# Mutations in a minibinder against an Azospirillum ATPase

The target is an ATPase from Azospirillum.

Target sequence: MGQKPQNSRSIIDNHLQPERRDRLIQEKEHDPYKSDLKAADPSVCSRCHAVYEDGRWHWGARPADATETVCQACQRIEERIPAGILTMSGAFVQAHRAEIMAQVRHQEKLETAEHPLNRIIDIHDTADGIDVTTTDLHLPRRIAEALDRHHQGEVTWKYAEGECFLRANWHAD

Starting binder sequence: SRRMLLQEIAFVQLVMEIIAITMERLLREIAEKGERAEYERNRYEAFKDYYHYLGEILANLLAQL

Structure prediction before any mutation:
């Protein structure tokens, strides 16, 4: 079984105290998407047809000996349970929904092409703007940073301590 | 800040609400499939555990208000 070691931590994670490391281990034990379930190598997702091969998911031809499975992203989408959220708020967001959503979908397309398991789950209108939930811990920041380059607001983000969630926020007036 | 704490609380509440809806769907599938629902029973128990874990997280966040 090939496995890409996740030996890199985010720059933020490099300064984790022992208590924070214990919380991350505890979150993995309770998170049904972070358990030690690993796709057989090779596998193909029966929903989205992403291929697991050589320790990574990618788009490509189905290997002849692939096991059928359901990838983590499709599981989250079917169960609607996010790993990430982008909260967008402010007068600009309320006034430019169509333009913002075009950028959101563009960034999802670019991200998913490189990382098949990184996708949007749901999009909700809220009193203050728009929420976007994702299957992963990267796409919310990617979208927020892209929006901020087009119209400068304020971007904040936090990886939840011990929970392996990403919350990103973009406020633009 | 208080605003960021409220946002964190809201997100944990959202995830727990979605888990509860998923658990209700799994219970219906278990009732329909009976003995053939071993996968669904395993998922249900995993989400029940996750729901309770997140409930502890939520209680800690609420205590900070």
């Amino acid at each position: 079984m090939g496995q890409k070691p996740q030996n890199s931590r985010s720059i933020i994670d490099n300064h984790l105290q022992p208590e924070r490391r214990d919380r991350l281990i505890q979150e993995k034990e309770h998170d049904p998407y972070k358990s030690d379930l690993k796709a057989a190598d090779p596998s193909v997702c029966s929903r989205c047809h992403a291929v697991y091969e050589d320790g990574r998911w990618h788009w490509g031809a189905r290997p002849a000996d692939a096991t059928e499975t359901v990838c983590q992203a499709c599981q989250r989408i079917e169960e609607r349970i996010p790993a990430g959220i982008l909260t967008m708020s402010g007068a600009f967001v309320q006034a430019h929904r169509a333009e913002i959503m075009a950028q959101v979908r563009h960034q999802e397309k670019l991200e998913t092409a490189e990382h098949p398991l990184n996708r949007i789950i749901d999009i909700h209108d809220t009193a203050d703007g728009i929420d976007v939930t994702t299957t992963d811990l990267h796409l919310p920041r990617r979208i927020a940073e892209a929006l901020d380059r087009h119209h400068q607001g304020e971007v904040t983000w936090k990886y939840a301590e011990g929970e392996c969630f990403l919350r990103a926020n973009w406020h633009a007036d | 800040s208080r605003r960021m704490l409220l946002q964190e609380i809201a997100f944990v509440q959202l995830v727990m609400e979605i888990i509860a809806i998923t658990m209700e769907r799994l219970l219906r599938e278990i009732a329909e499939k009976g003995e053939r629902a071993e996968y669904e029973r395993n998922r249900y128990e995993a989400f029940k555990d996750y729901y309770h874990y997140l409930g502890e997280i939520l209680a800690n966040l609420l205590a900070q208000l």

All structures and binding effects described here are computed predictions, not measurements.

## F11I+F47K+D49Y

For binding to the target, F11I+F47K+D49Y is predicted to be very harmful relative to the starting binder, which serves as the first template. There, binder F11 lies against target P82, I85, F165 and R167, binder F47 against target P32, Y33, E79 and I81, and binder D49 hydrogen-bonds to target H30. The mutant cannot be placed reliably on the target. Losing both aromatic rings is a plausible cause, but no single mutation can be blamed.

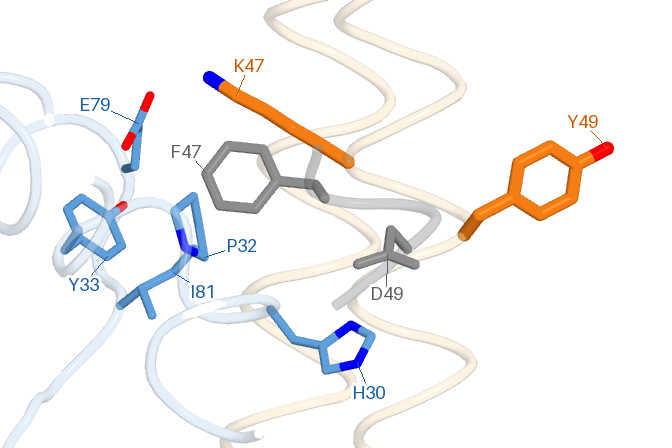
D49Y and F47K laid onto the template's pose near target H30, P32, Y33, E79 and I81, with old side chains gray, new ones orange and target residues blue. Each close-up shows one of several predicted models, with close polar atoms joined by dashes; some don't hold up in repeat predictions, and the text doesn't count them.

## L14Y

Consider L14Y, which leaves predicted binding essentially unchanged. On the binder's first helix, leucine only grazes target I85 and T133, whereas tyrosine rests against target P82. Aromatic rings often pair well with proline, but this contact brings no evident advantage, and the template keeps leucine.

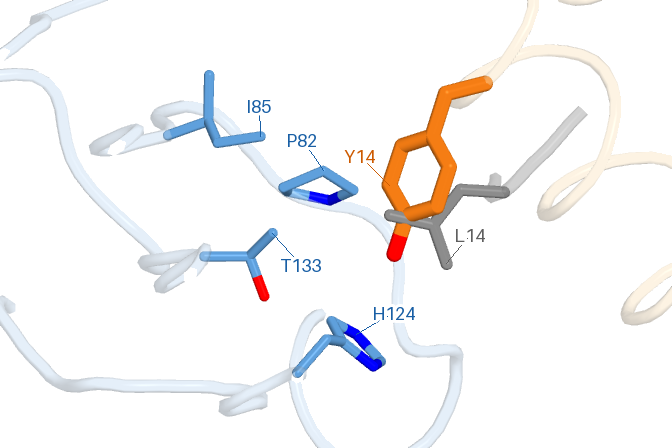
L14Y with target P82, I85, H124 and T133.

## D49G

D49G seems to hurt binding in the model. The aspartate, on the binder's second helix, hydrogen-bonds to target H30, which glycine hardly reaches. The lost bond may account for the decline, as may glycine's tendency to loosen a helix. The mutation is not kept.

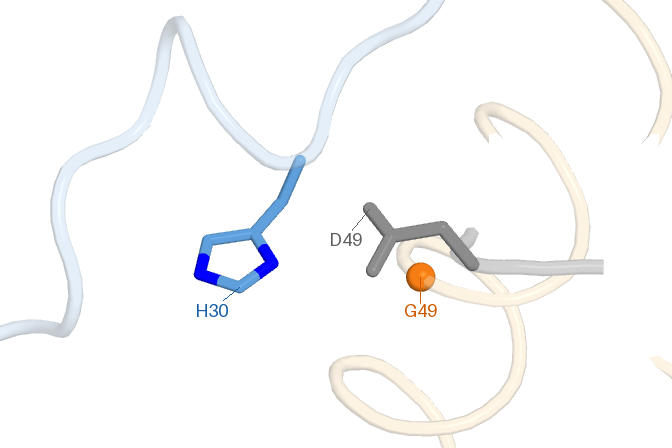
D49G beside target H30.

## E8N+F11E+F47Y

On E8N+F11E+F47Y, the computed verdict is strongly destabilizing for binding. In the template, binder E8 forms a salt bridge with target K158, while binder F11 and F47 cover largely nonpolar patches. The mutant has no dependable bound structure and is set aside. Neutralizing position 8 and bringing a carboxylate toward target I85 and F165 could both be costly, although neither effect is separable from that of F47Y.

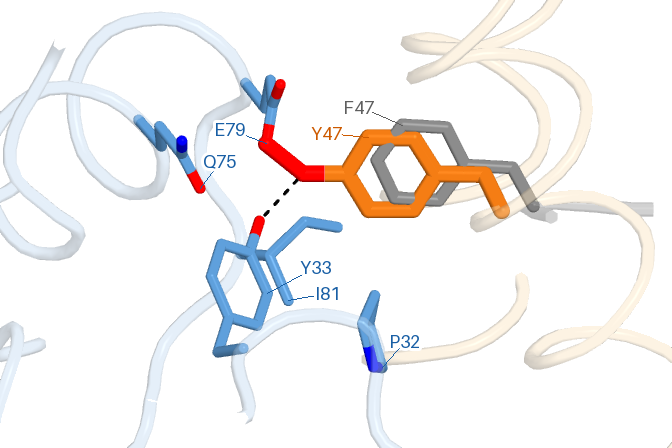
F47Y with target P32, Y33, Q75, E79 and I81.

## E8R+F11Y+I57V

For binding, E8R+F11Y+I57V is expected to be very harmful. Binder R8 bridges to target E163 instead of K158. Binder Y11 keeps target F165 and hydrogen-bonds to the P82 backbone but leaves I85 and R167, and the shorter V57 only skims target G162 and E163.

The binder also shifts, separating its V15, I18 and Y50 from target P82, R80 and H30, respectively. The new polar bonds apparently do not repay the lost packing, and the template stands.

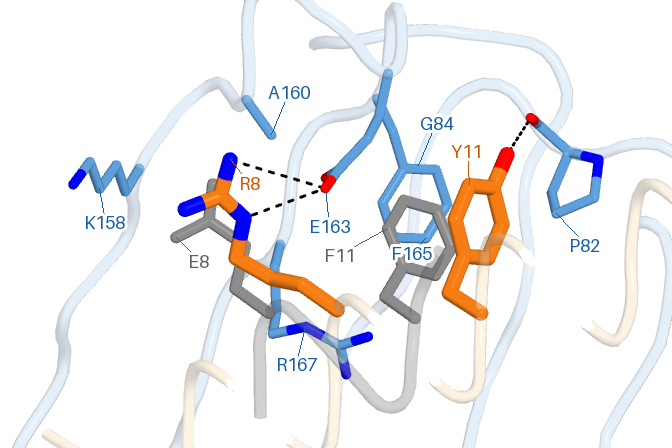
F11Y and E8R with target P82, K158, E163, F165 and R167.

## Q7R

Take Q7R, which is predicted to hurt binding and is not retained. Glutamine on the first helix brushes target R167 and N169, and arginine makes similarly faint contact with target T87 and S89. A positive charge near target R167 may be unwelcome, but the contacts offer no clear explanation.

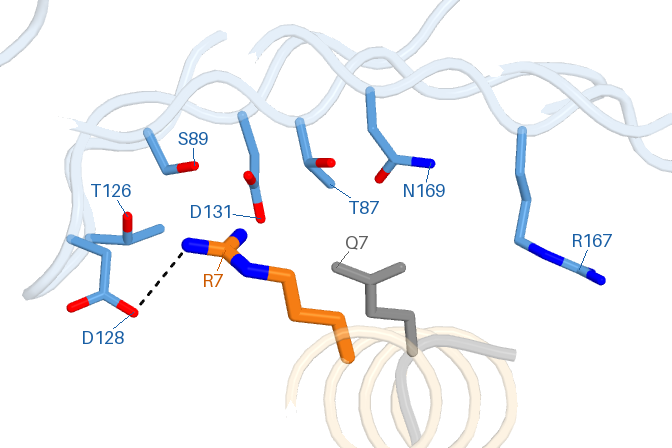
Q7R with target T87, S89, R167 and N169.

## E8R+R25Y+R43K

E8R+R25Y+R43K appears to damage modelled binding severely. In the template, binder E8 and R43 form salt bridges with target K158 and E79, respectively, and binder R25 lies just within reach of that same E79. No trustworthy arrangement emerges for the mutant, which is dropped. Charge reversal beside target K158 and R167 is a reasonable suspect, though the other mutations may contribute.

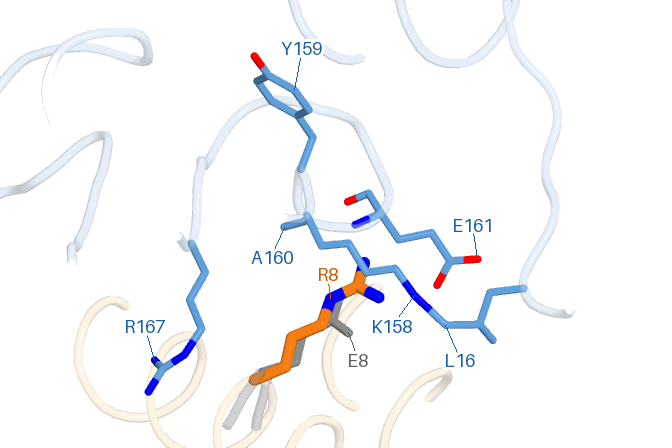
E8R with target K158, Y159, A160, E161 and R167.

## F47H

For F47H, the predicted verdict is neutral. Histidine on the second helix preserves packing with target Y33, E79 and I81, gives up P32 and adds a hydrogen bond to E79. Elsewhere, binder E8 and Y50 lose their packing against target R167 and H30, respectively. The gains and losses seem to balance, and the template retains phenylalanine.

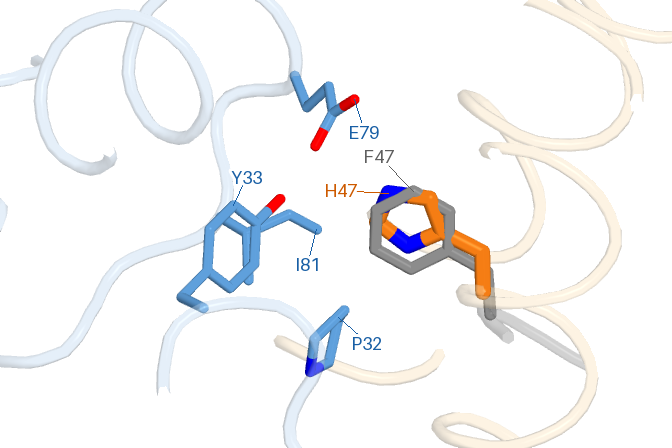
F47H with target P32, Y33, E79 and I81.

## I57T

For binding to the target, I57T is computed to be inconsequential. Isoleucine on the second helix leans on target E163, while threonine finds no lasting partner. A backbone hydrogen bond appears between binder M4 and target R167. The isoleucine contact probably contributes little, and the template is unchanged.

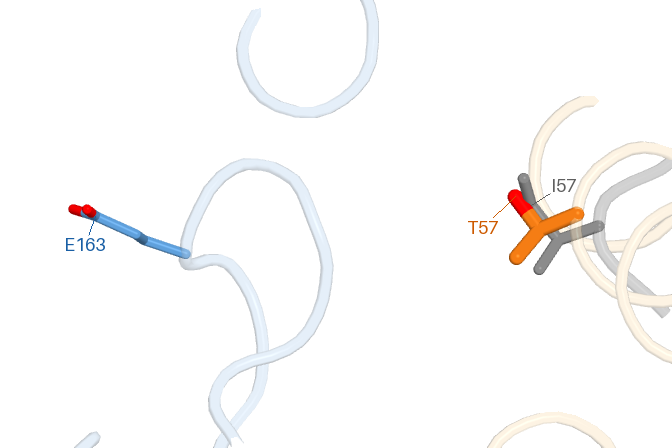
I57T beside target E163.

## A46E

Turning to A46E, predicted binding stays about the same. Alanine on the second helix sits at the fringe of target P32, and glutamate only brushes target P32 and S35. The added charge has no partner and presumably remains solvated. Alanine stays in the template.

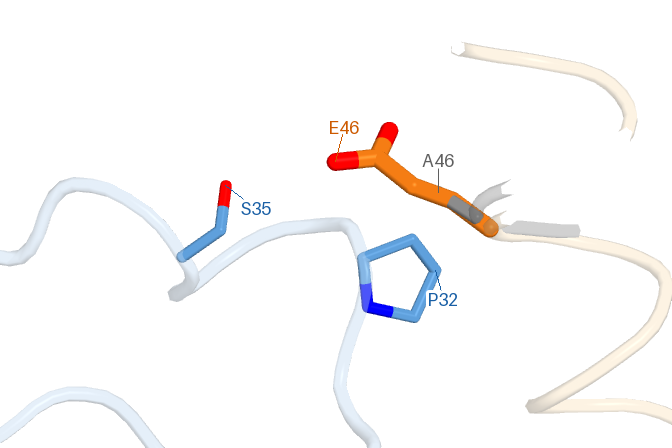
A46E with target P32 and S35.

## Y53R

Y53R seems to weaken predicted binding. Tyrosine on the second helix lies against target H30, whereas arginine moves to target G162 and the binder shifts. Binder A46 and I57 gain contact with target P32 and G162, respectively, but binder T22 and F47 disengage from target E79, and binder Y50 from target H30. A ring beside H30 may help hold the binder in register. The mutation is discarded.

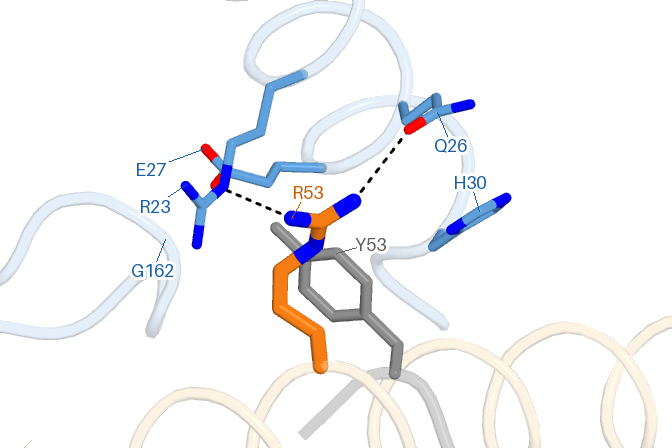
Y53R with target R23, Q26, E27, H30 and G162.

## L14Y+V15L+Y53H

On L14Y+V15L+Y53H, the computed verdict is stabilizing for binding, and this mutant becomes the template. Binder H53 keeps a ring against target H30 and adds a hydrogen bond to the backbone of target G162. Binder L15 covers target P82 as valine did, while Y14 merely grazes target H124.

Elsewhere, binder R25 gains a salt bridge with target E79, binder A46 meets target P32, and binder Y50 hydrogen-bonds to the backbone of target E163. In exchange, binder F11 loses target R167, and binder T22 and F47 lose their contacts with target E79. Histidine's dual role is an attractive explanation, but the credit belongs to the combination.

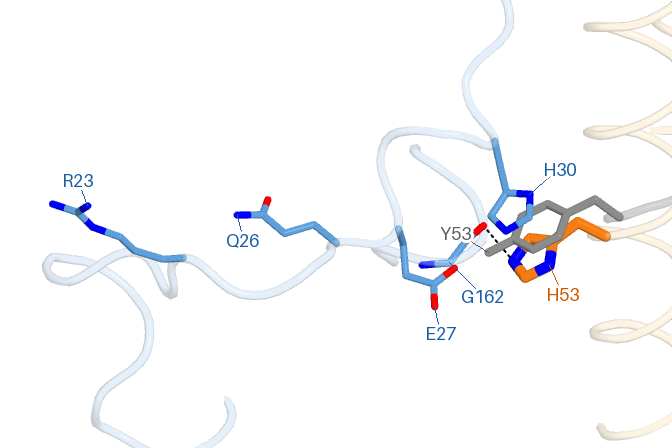
Y53H with target R23, Q26, E27, H30 and G162.

## F11V

For binding, F11V is predicted to be inconsequential relative to the new template, and it is not adopted. Phenylalanine contacts target I85 and F165, and valine contacts F165 and R167. Binder E8 and L15 lose target R167 and P82, respectively, but binder I18 takes up P82, and binder T22 and R43 hydrogen-bond to the target backbone. These adjustments may compensate for the smaller hydrophobic side chain.

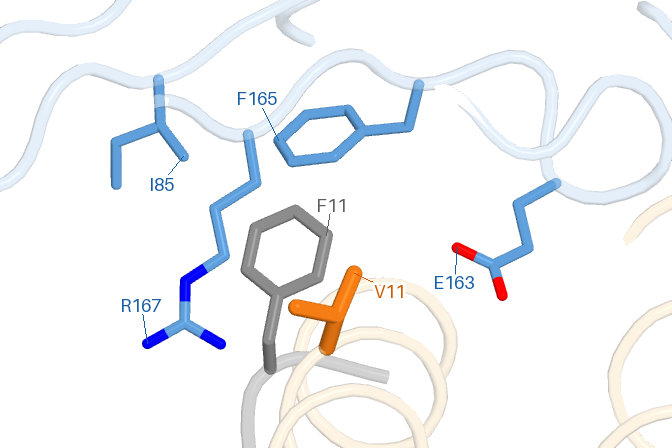
F11V with target I85, E163, F165 and R167.

## I19T

Consider I19T, which is predicted to help binding and enters the template. Isoleucine on the first helix presses against target I81, which threonine scarcely reaches. The binder resettles, bringing its E8, F11 and Y14 against target K158, R167 and P82, respectively, while its Y50 and L54 withdraw from target E163. Since threonine makes no new bond to the target, the benefit may come from this altered seating.

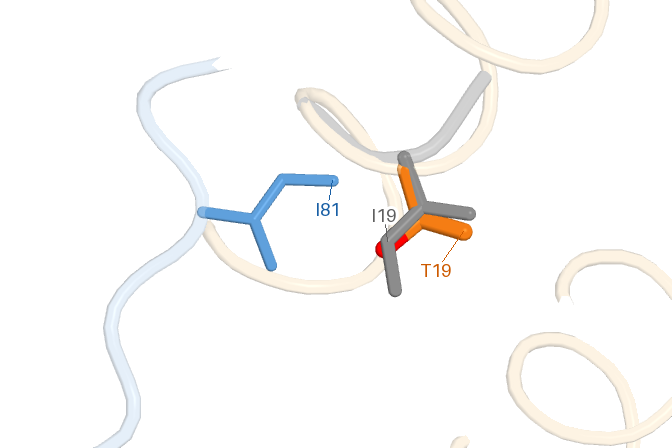
I19T beside target I81.

## Y50A

Y50A seems to hurt binding greatly in the model. Tyrosine on the second helix spans target P32 and C164, but alanine reaches only P32. The binder shifts, its F11 leaves target R167, and its H53 loses the hydrogen bond to target G162, although binder M4 gains a backbone bond to R167. The large ring, which the template keeps, probably braces the binder between two target loops.

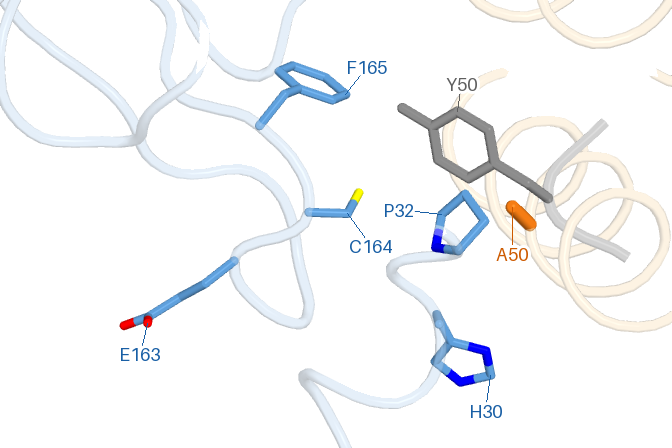
Y50A with target H30, P32, E163, C164 and F165.

## E8T

For E8T, the predicted verdict is destabilizing for binding. Glutamate on the first helix lies along target K158 and R167 and forms a salt bridge with K158. Threonine retains only the R167 packing, and binder F11 loses its own contact with that arginine. The salt bridge appears to outweigh any repulsion from nearby target E163, and glutamate stays.

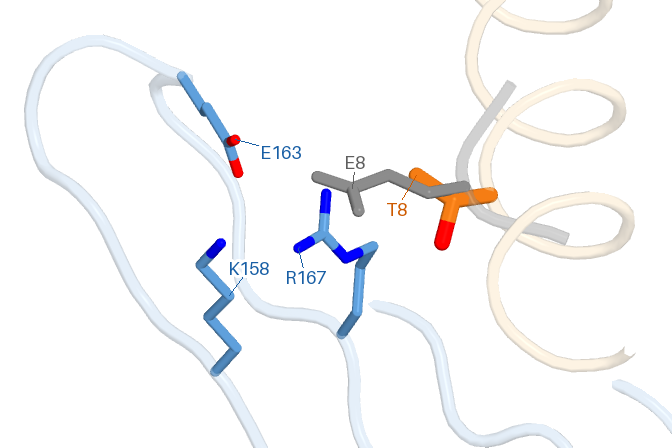
E8T with target K158, E163 and R167.

## Q7H+R25N+Y50W

For binding to the target, Q7H+R25N+Y50W is expected to be harmful. Binder H7 gains a hydrogen bond to target D131, binder W50 adds target H30 and E163 to tyrosine's contacts, and binder T22 meets target E79. However, binder N25 forfeits the salt bridge with E79, and binder E8 and Y14 lose packing against target K158 and P82, respectively. The broader tryptophan contact does not ensure a benefit, though the individual effects are unresolved. None of these mutations is kept.

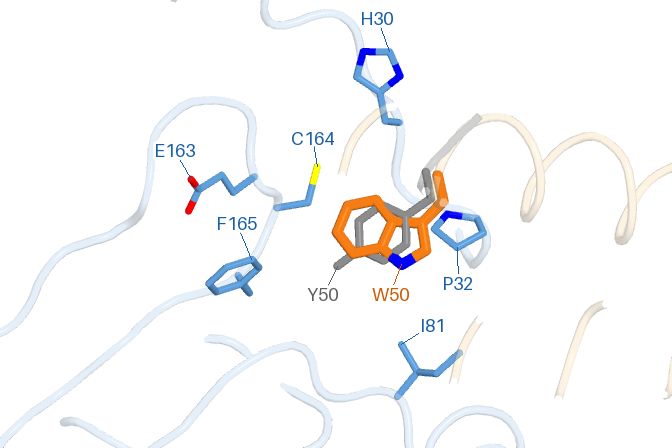
Y50W with target H30, P32, I81, E163, C164 and F165.

## E8D

Take E8D, which makes little difference to predicted binding. The shorter acid still rests against target R167 and forms its salt bridge there instead of with target K158, while binder I57 gains contact with target F165. Alongside E8T, this suggests that negative charge matters more here than length or the choice of basic partner. The template keeps glutamate.

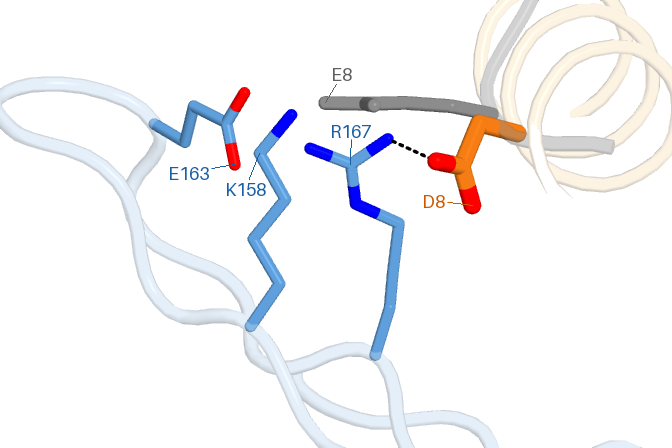
E8D with target K158, E163 and R167.

## I18M

I18M seems to help modelled binding and is carried forward. Isoleucine on the first helix contacts target I81, whereas methionine lies against target R80. Binder Y14 gains a hydrogen bond to the backbone of that arginine, and binder T22 settles against target E79. The flexible, unbranched side chain may let the helix fit this stretch of the target more closely.

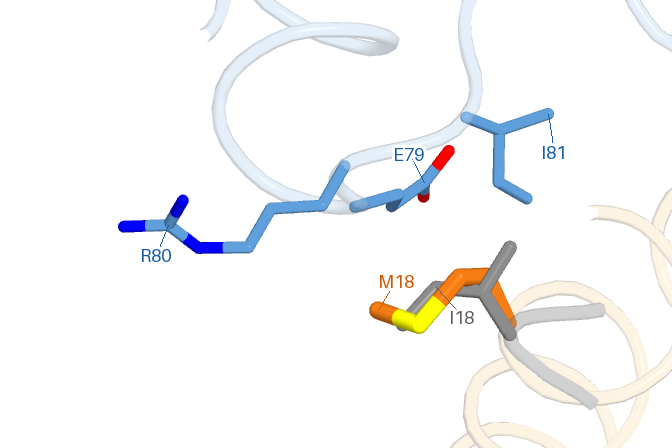
I18M with target E79, R80 and I81.

## The resulting binder and what the target favors

The best design of the series carries L14Y+V15L+I18M+I19T+Y53H. It is predicted to bind far better than the starting binder, and its interface is modelled with confidence.

Final binder sequence: SRRMLLQEIAFVQYLMEMTAITMERLLREIAEKGERAEYERNRYEAFKDYYHHLGEILANLLAQL

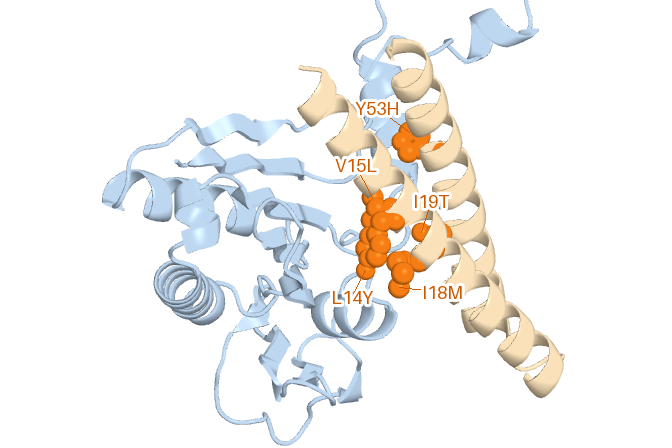
The final complex, with the target pale blue, the binder pale orange and side chains that differ from the start as orange spheres.

On the binder's first helix, the predictions favor an acid at position 8, facing target K158 and R167, and a hydrophobic residue at 11, against target F165. Phenylalanine serves there, and valine is tolerated. Along the target loop from R80 to P82, they favor methionine at 18 and threonine at 19 over isoleucine. Binder Y14 and L15 also line this loop, though their benefit is seen only together with H53.

On the second helix, the predictions favor tyrosine at 50, spanning target P32 and C164, and accept either phenylalanine or histidine at 47, against target Y33 and I81. Target H30 is well served by a hydrogen bond from binder D49 and a ring at 53, where histidine also reaches the backbone of target G162. Binder R25 and R43 pair with target E79, and binder Y39 hydrogen-bonds to target Q75, although none of these is tested alone.

The predictions argue against removing the charge at binder position 8, cutting back the side chains at 49 or 50, and placing arginine at 7 or 53. They also warn against disturbing several established salt bridges or aromatic contacts at once, since a new local bond can come at the expense of packing elsewhere.